The starting design is a 69-residue minibinder that stretches across its target, a relaxase/mobilization nuclease domain protein from Eubacteriales.

Target sequence: MRYRITAGRAVEVRDVLMEARGGTPRGARRGKSSAKQLKRNEDEAVLILARQLNANCKGGDLFLTLKYSDSRLPATREEAKRIARNFMRRLARAYRKTTGKKLKWWLVTASVSTKTGQPVRLHHHVVTDAMDWELIAQHWPPEEFSYRRLDATGDYTAVARYMIRNAGYGGARAWSHSQGIRQPQYSTPIPVARAGTVRVPPEARVVEREIREDGETGFSAAYIRWVMPLEDNATRHGRRKRHDE

Starting design: MASPEYVEYPLPRDPASMTPPELIDRLAQRFGYDLANDNPSATTTRQRSEDDQYSDEEAAERALNRRDR

Folding the sequences together gives this model.
């Protein structure tokens, strides 16, 4: 079976070849490693967040880092989350007032370094629509935030991974996002004879490809992600678009 | 409860809140992990991602404009 997921310019194809889809032999495991289960859950979280960003974000959109001075530093992660969500509410209201548009945002709260295992000073990362920094500065102390802009890559998986790992991972840990985001599109599964045989458009950039095969059972799986190029204006005169033209 | 202004995304996601395509995608992803980890006869052919050679921060920086002010 082949499953296609489209999120903006990013396309994911997952092939699974097995006799009974619901009969995948999980029972062959003698239980699970806590580390393996956490890794699976983390990779799932990264993939879901990446699809949300890819479907909703573009080059020029903001990656905010929100920090606290000593006098403003919250005592707990939960207080920090409340402060950041109240900020996003005020910012979204101001954005609507100035643009007439609903603000899209994704928020994580960081408190532990995934590199060192040490506590870090509470802070936040936000991905959100492009806006003037002055609008942000009306709602967060100007000395206590910085921002970067997203490149026009069309695949924000690396940004999503960074956000998830800085937020920490576990059953109760999550990101927040605005209501009404564009959802990734899941196509109807189709039958395929061999894993990893999808035709990638020649203009696409392949970002990830992995094929797993079991010669003993004949089971196989493939995962391929690619990014379509930004549309150009070459075709508006009825001519076929080509990169080599 | 009242319509919240935002969605909190718990991890792992509750299967009861997932659409059939999302459940199928989760199962397919987990099958790939279980196939590689639980079956010694399985082989993996992987094209290395460009980002695999970077730390998480370095990989994220490649998707962000270096300077914006």
């Amino acid at each position: 079976m082949r499953y296609r997921i489209t999120a903006g310019r990013a396309v994911e194809v997952r092939d699974v070849l097995m006799e009974a889809r619901g009969g995948t032999p999980r029972g062959a495991r003698r239980g699970k490693s806590s580390a393996k289960q956490l890794k699976r859950n983390e990779d799932e979280a990264v993939l879901i967040l990446a699809r949300q960003l890819n479907a909703n974000c573009k080059g020029g959109d903001l990656f905010l880092t929100l920090k606290y001075s000593d006098s403003r530093l919250p005592a707990t992660r939960e207080e920090a989350k409340r402060i950041a969500r109240n900020f996003m509410r005020r910012l979204a209201r101001a954005y609507r007032k100035t643009t007439g548009k609903k603000l899209k945002w994704w928020l994580v709260t960081a408190s532990v370094s995934t590199k060192t295992g040490q506590p870090v000073r509470l802070h936040h990362h936000v991905v959100t629509d492009a806006m003037d920094w002055e609008l942000i500065a009306q709602h967060w102390p100007p000395e206590e935030f910085s921002y970067r802009r997203l490149d026009a890559t069309g695949d924000y998986t690396a940004v999503a991974r960074y956000m998830i790992r800085n937020a920490g991972y576990g059953g109760a840990r999550a990101w927040s996002h605005s209501q009404g985001i564009r959802q990734p599109q899941y196509s109807t599964p189709i039958p395929v004879a061999r894993a990893g045989t999808v035709r990638v458009p020649p203009e696409a950039r392949v970002v990830e490809r992995e094929i797993r095969e079991d010669g003993e059972t004949g089971f196989s799986a493939a995962y391929i992600r690619w990014v379509m190029p930004l549309e150009d204006n070459a075709t508006r005169h009825g001519r076929r678009k080509r990169h080599d033209e | 409860m009242a319509s919240p202004e935002y969605v909190e995304y718990p991890l792992p996601r509750d299967p009861a809140s997932m659409t059939p395509p999302e459940l199928i995608d989760r199962l397919a992803q987990r099958f790939g992990y279980d196939l590689a980890n639980d079956n010694p006869s399985a082989t993996t052919t992987r094209q290395r991602s460009e980002d695999d050679q970077y730390s998480d921060e370095e990989a994220a920086e490649r998707a962000l404009n270096r300077r914006d002010r």

All structures and outcomes described here are computed predictions; none comes from an experiment.

The binder's first strand pairs with the target backbone at Trp175 and His177, and its second pairs along target residues 209 to 213. Between them, its first helix meets several charged target side chains and sets Phe31 against a hydrophobic patch. Its second helix and tail lie along the target's Tyr162 and Arg148.

F31W/A36R/L64R is predicted to impair binding. Beforehand, binder Phe31 rests on target Val16, Met18, Phe219 and Ala221, binder Ala36 on target Arg212, and binder Leu64 among target Phe63, Arg148, Leu150 and Val159. The variant cannot be placed reliably. Both new arginines could face target arginines, so repulsion is one possible cause.

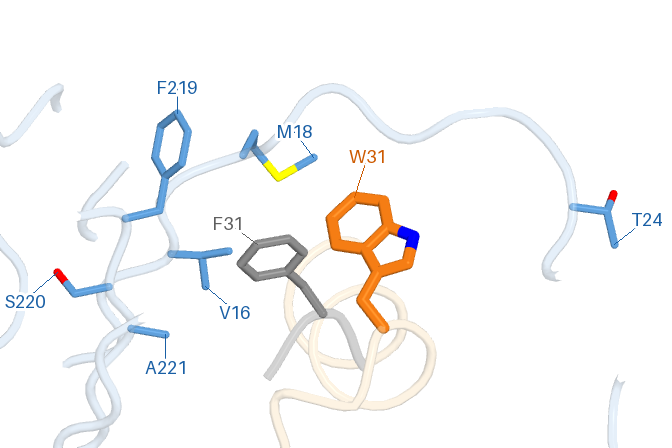
F31W is shown with the old side chain in gray, the new one in orange, and target residues including Val16, Met18 and Phe219 in blue. Dashes in these pictures mark polar contacts in a single prediction; the discussion ignores those that don't recur across predictions.

With D25L, predicted affinity decreases relative to the start. Binder Asp25, in the first helix, forms salt bridges with target Arg14 and Arg51. The new pose is uncertain, but leucine cannot pair with either charge, which probably explains the loss.

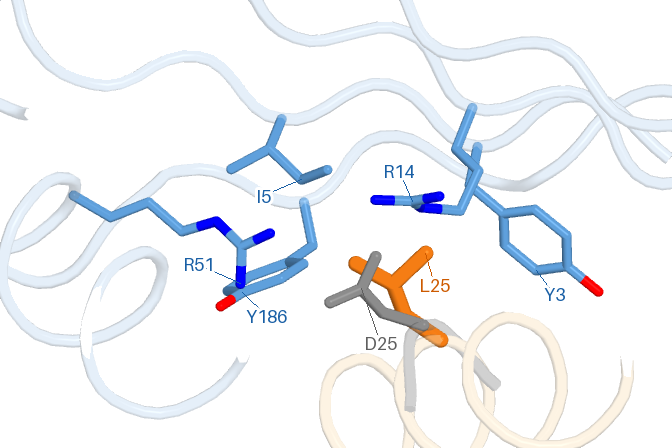
D25L appears beside target Arg14, Arg51 and Tyr186.

E5Y/F31Q/A36D is inferior by the score, so the starting design stands. The edits remove the binder's acidic partner for target Arg89, offer a polar amide to the hydrophobic patch, and add a charge beside target Arg212. Without a dependable pose, their effects cannot be traced.

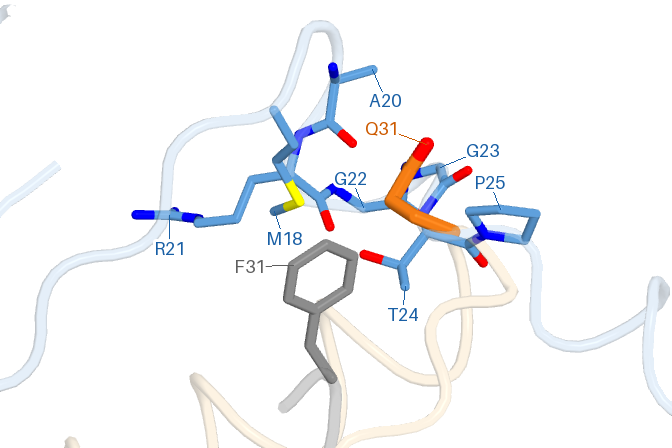
F31Q, laid onto the earlier design's pose, is shown near target Met18, Ala20 and Thr24.

Y33W/D38N is predicted to boost binding greatly. In the binder's first helix, Tyr33 touches only target Arg40, whereas the larger tryptophan spreads over target Lys36, Lys39, Arg40 and Asp43 and hydrogen-bonds to Asp43. An indole suits such a site, offering a flat face to long basic side chains and an NH to the acid. Binder Asp38 has no steady partner, but asparagine there hydrogen-bonds to target Lys36. Either edit could be responsible, and both carry forward.

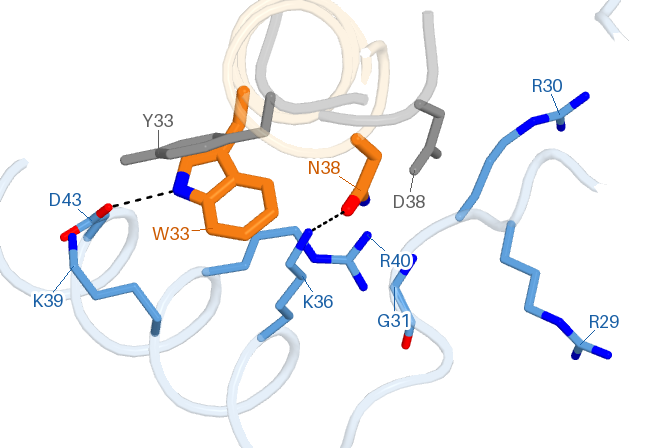
Y33W/D38N is shown with target Lys36, Lys39, Arg40 and Asp43.

For D25R/E61I, predicted binding is far weaker than for the best design so far. Binder Asp25 and Glu61 pair with target Arg51 and Arg148, respectively, and the edits remove both acids. No trustworthy pose emerges, but forfeiting salt bridges while setting arginine against arginine is a likely explanation.

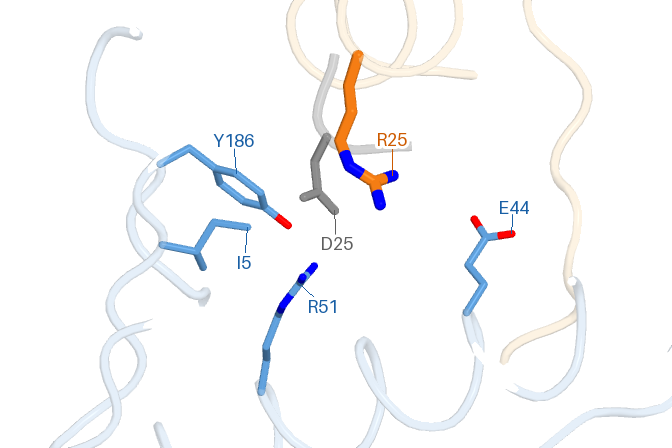
D25R, overlaid on the earlier design's pose, appears with target Glu44, Arg51 and Tyr186.

Q29F is predicted to improve binding and is kept. Binder Gln29, in the first helix, touches target Arg14 and Leu47. Phenylalanine retains these and also reaches target Arg40, Asp43 and Glu44. Covering the carbon portions of these charged side chains apparently outweighs the loss of binder Arg30's salt bridge to target Glu44.

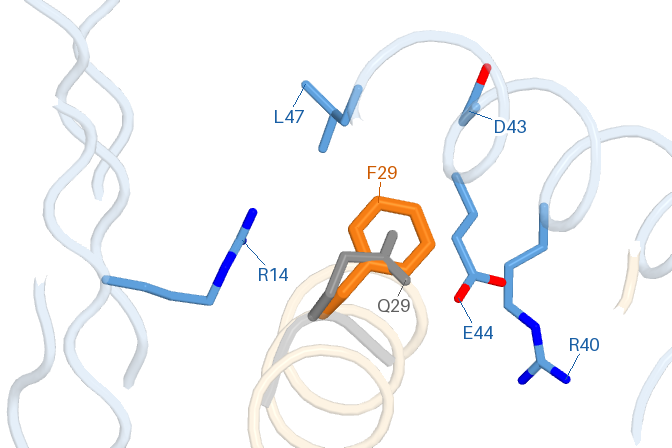
Q29F sits among target Arg14, Arg40, Asp43, Glu44 and Leu47.

Y6L/V7H/A42K is predicted to diminish binding. On the binder's first strand, Leu6 still lies against target Arg85 and Trp105 but lacks tyrosine's hydrogen bond to Arg85, while His7 keeps the strand pairing. Binder Lys42 adds a backbone bond to target Glu213. Nearby losses may outweigh this, as binder Glu5 loses its salt bridge and binder Ser41 its hydrogen bond to target Asp214.

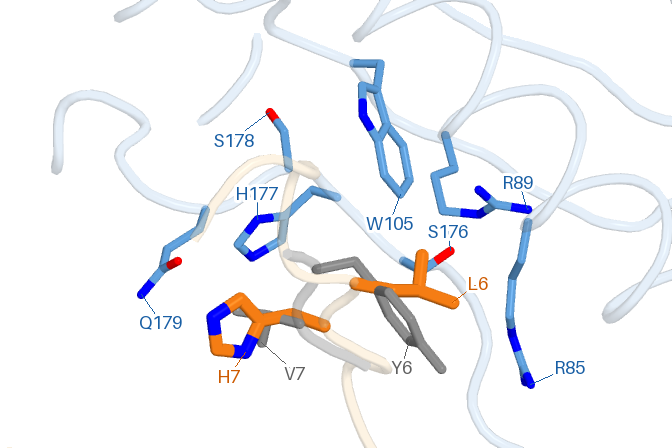
Y6L/V7H is drawn with target Arg85, Trp105, His177 and Gln179.

With V7P/E57V/A63K, predicted affinity decreases. Binder Val7 makes a backbone hydrogen bond with target His177; proline, which has no backbone NH, loses it and only grazes the target strand. Binder Val57 still touches target Tyr162, and binder Lys63 retains the backbone bond to target Asp151. Proline is therefore the leading suspect, though it is not tested alone.

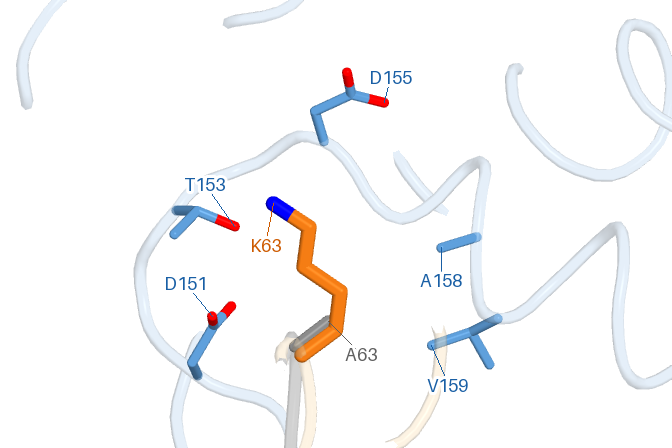
A63K is shown near target Asp151, Ala158 and Val159.

L11V/D56W leaves predicted binding about the same and is not kept. Valine in the binder's loop preserves leucine's contacts with target Ala45 and Trp175. In the second helix, tryptophan trades aspartate's salt bridge to target Arg165 for broader packing that takes in target Thr114 and Tyr162, perhaps an even exchange.

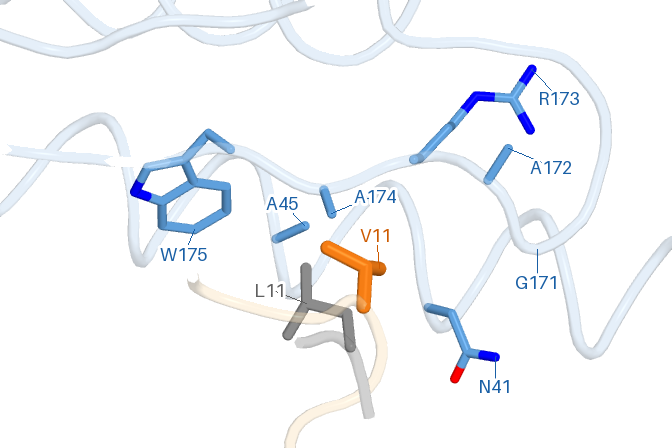
L11V appears with target Asn41, Ala45, Arg173 and Trp175.

F31Y/L35M/N37L is far inferior by the score. Binder Tyr31 loses phenylalanine's contacts with target Val16 and Ala221, possibly because its hydroxyl fits the patch poorly. Binder Met35 keeps target Phe219 but leaves target Arg212 and Ser220. Binder Leu37 touches target Lys36, yet the hydrogen bonds to that lysine from binder positions 37 and 38 disappear. Any of these changes could contribute.

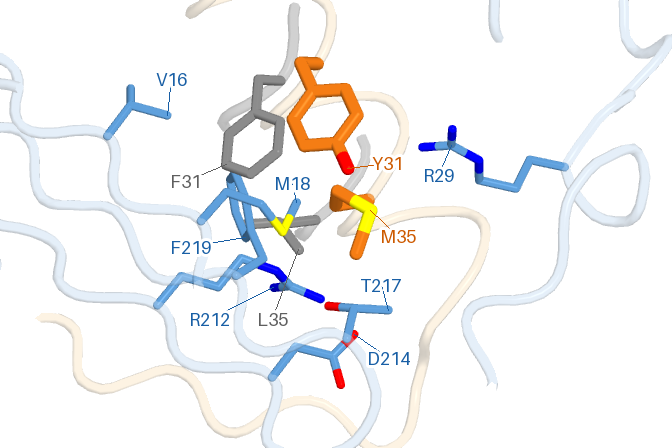
F31Y/L35M is shown with target Val16, Met18, Arg212 and Phe219.

After L11Y/W33Y, predicted affinity is essentially unchanged, and neither edit is retained. Binder Tyr11 reaches further than leucine, adding target Ile164, Arg173 and Ala174. Binder Tyr33 gives up target Lys36 and Lys39 but still hydrogen-bonds to target Asp43. The gain may offset the loss, or tryptophan may be dispensable once binder Asn38 is present.

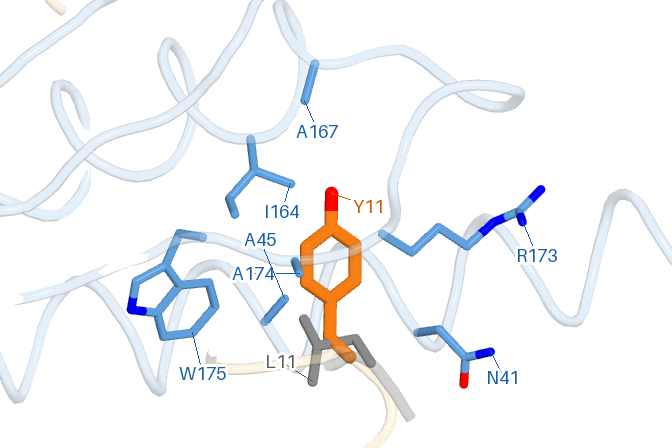
L11Y lies near target Ala45, Ile164, Arg173 and Trp175.

E5D makes no appreciable difference to predicted binding and is set aside. The shorter acid in this binder loop keeps the salt bridge to target Arg89 but loses the backbone bond to target Gln179, suggesting that this bond matters little.

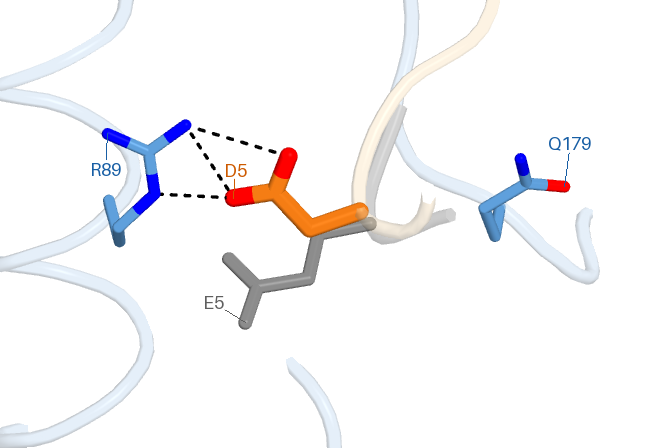
E5D is drawn with target Arg89 and Gln179.

E8R/F29V is predicted to impair binding severely. Binder Glu8 pairs with target Arg85, which an arginine would be expected to repel, and valine is probably too small to cover the surface beneath binder Phe29. The variant has no reliable placement, so both explanations remain inferences.

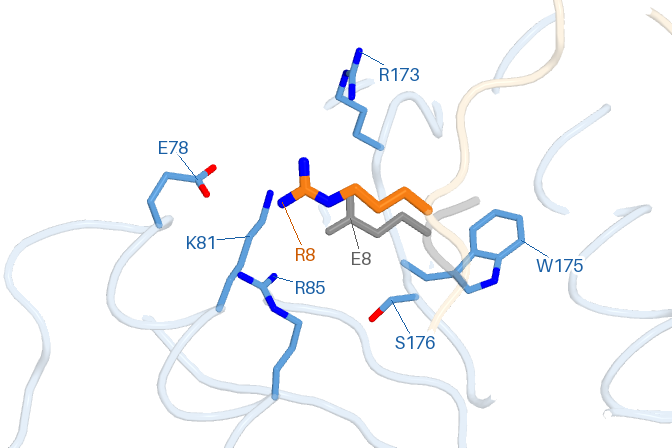
E8R appears near target Lys81, Arg85 and Ser176.

With E8W/L35Q, predicted binding is weaker. Binder Trp8 rests on target Ala174 and gives up the salt bridge to target Arg85. Binder Gln35 holds only target Phe219, where leucine also reaches target Arg212 and Ser220. Lost charge pairing and reduced hydrophobic packing may both count.

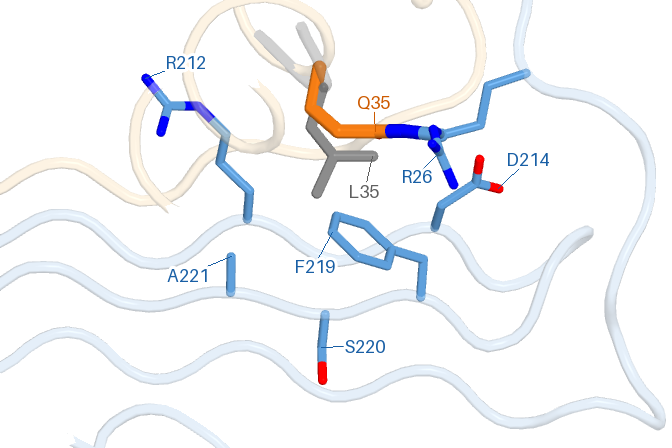
L35Q is shown beside target Arg212, Phe219 and Ser220.

F31W/P40S/L64D is predicted to diminish binding. Binder Trp31 picks up target Thr24 but loses target Val16 and Ala221, as though too bulky for phenylalanine's place. Binder Asp64 abandons leucine's contacts with target Phe63, Arg148 and Leu150, a largely greasy site that seems ill suited to a charge. Binder position 40 has no lasting contact either way.

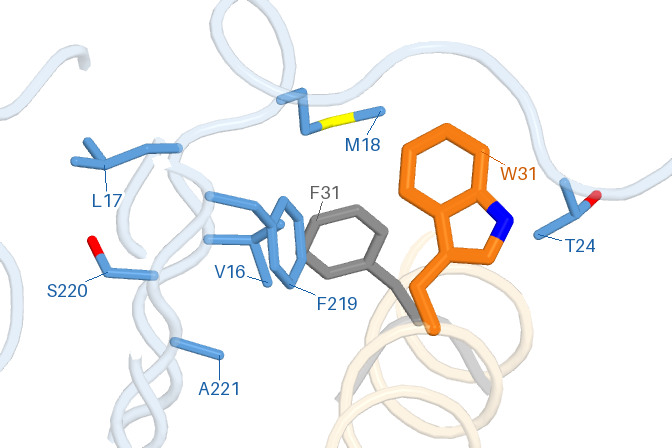
F31W is drawn with target Val16, Met18, Thr24 and Phe219.

With Y6I/E8D/A60L, predicted affinity increases, making this the best design so far. Binder Ile6 loses tyrosine's hydrogen bond but packs against target Arg85, Arg89 and Trp105, and its branched shape suits a strand. Binder Asp8 keeps the salt bridge to target Arg85 and adds a hydrogen bond to target Ser176. Where binder Ala60 touches only target Tyr162, leucine extends to target Phe63 and Val159. All three carry forward, with their individual contributions unknown.

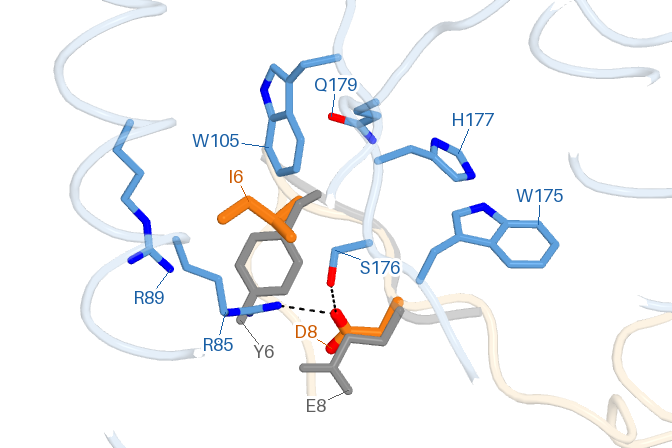
Y6I/E8D appears with target Arg85, Arg89, Trp105 and Ser176.

D56M/N65Y is about level by the score and is not adopted. Binder Met56 exchanges the salt bridge to target Arg165 for wider packing, much as tryptophan does. In the binder's tail, Tyr65 preserves asparagine's main-chain bonds to target Arg148 and Arg149, which may be why the swap is tolerated.

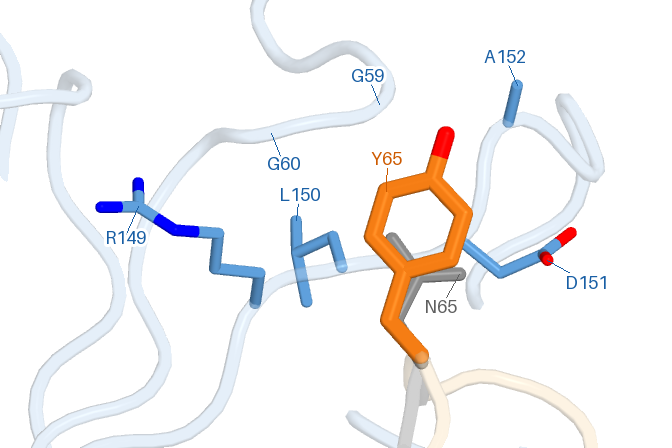
N65Y is shown near target Arg149, Leu150 and Asp151.

The best design overall carries Y6I/E8D/Q29F/Y33W/D38N/A60L, and its predicted binding is far stronger than the start's, with a confidently modelled interface.

Final design: MASPEIVDYPLPRDPASMTPPELIDRLAFRFGWDLANNNPSATTTRQRSEDDQYSDEEALERALNRRDR

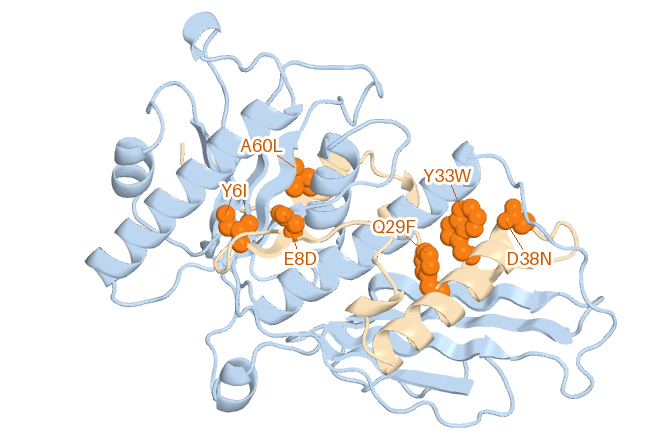
The whole final complex shows the target in pale blue and the binder in pale orange, with side chains that differ from the start as orange spheres.

Against this target, the predictions favor a binder that meets arginines with acids and covers the surfaces between them with well-fitted hydrophobic groups. Single edits give the clearest evidence, supporting aspartate at binder position 25, near target Arg51, and phenylalanine at binder position 29. Combined edits suggest an acid at binder position 8, phenylalanine at 31, leucines at 35, 60 and 64, isoleucine at 6, and tryptophan at 33 together with asparagine at 38, although tyrosine may serve at 33. Binder positions 11, 56 and 65 appear more forgiving, and either acid suits position 5.

The predictions disfavor designs that remove or reverse the charge at binder position 8 or 25, put a larger or more polar side chain at 31, place a charge at 64, or interrupt the first strand's backbone pairing with proline.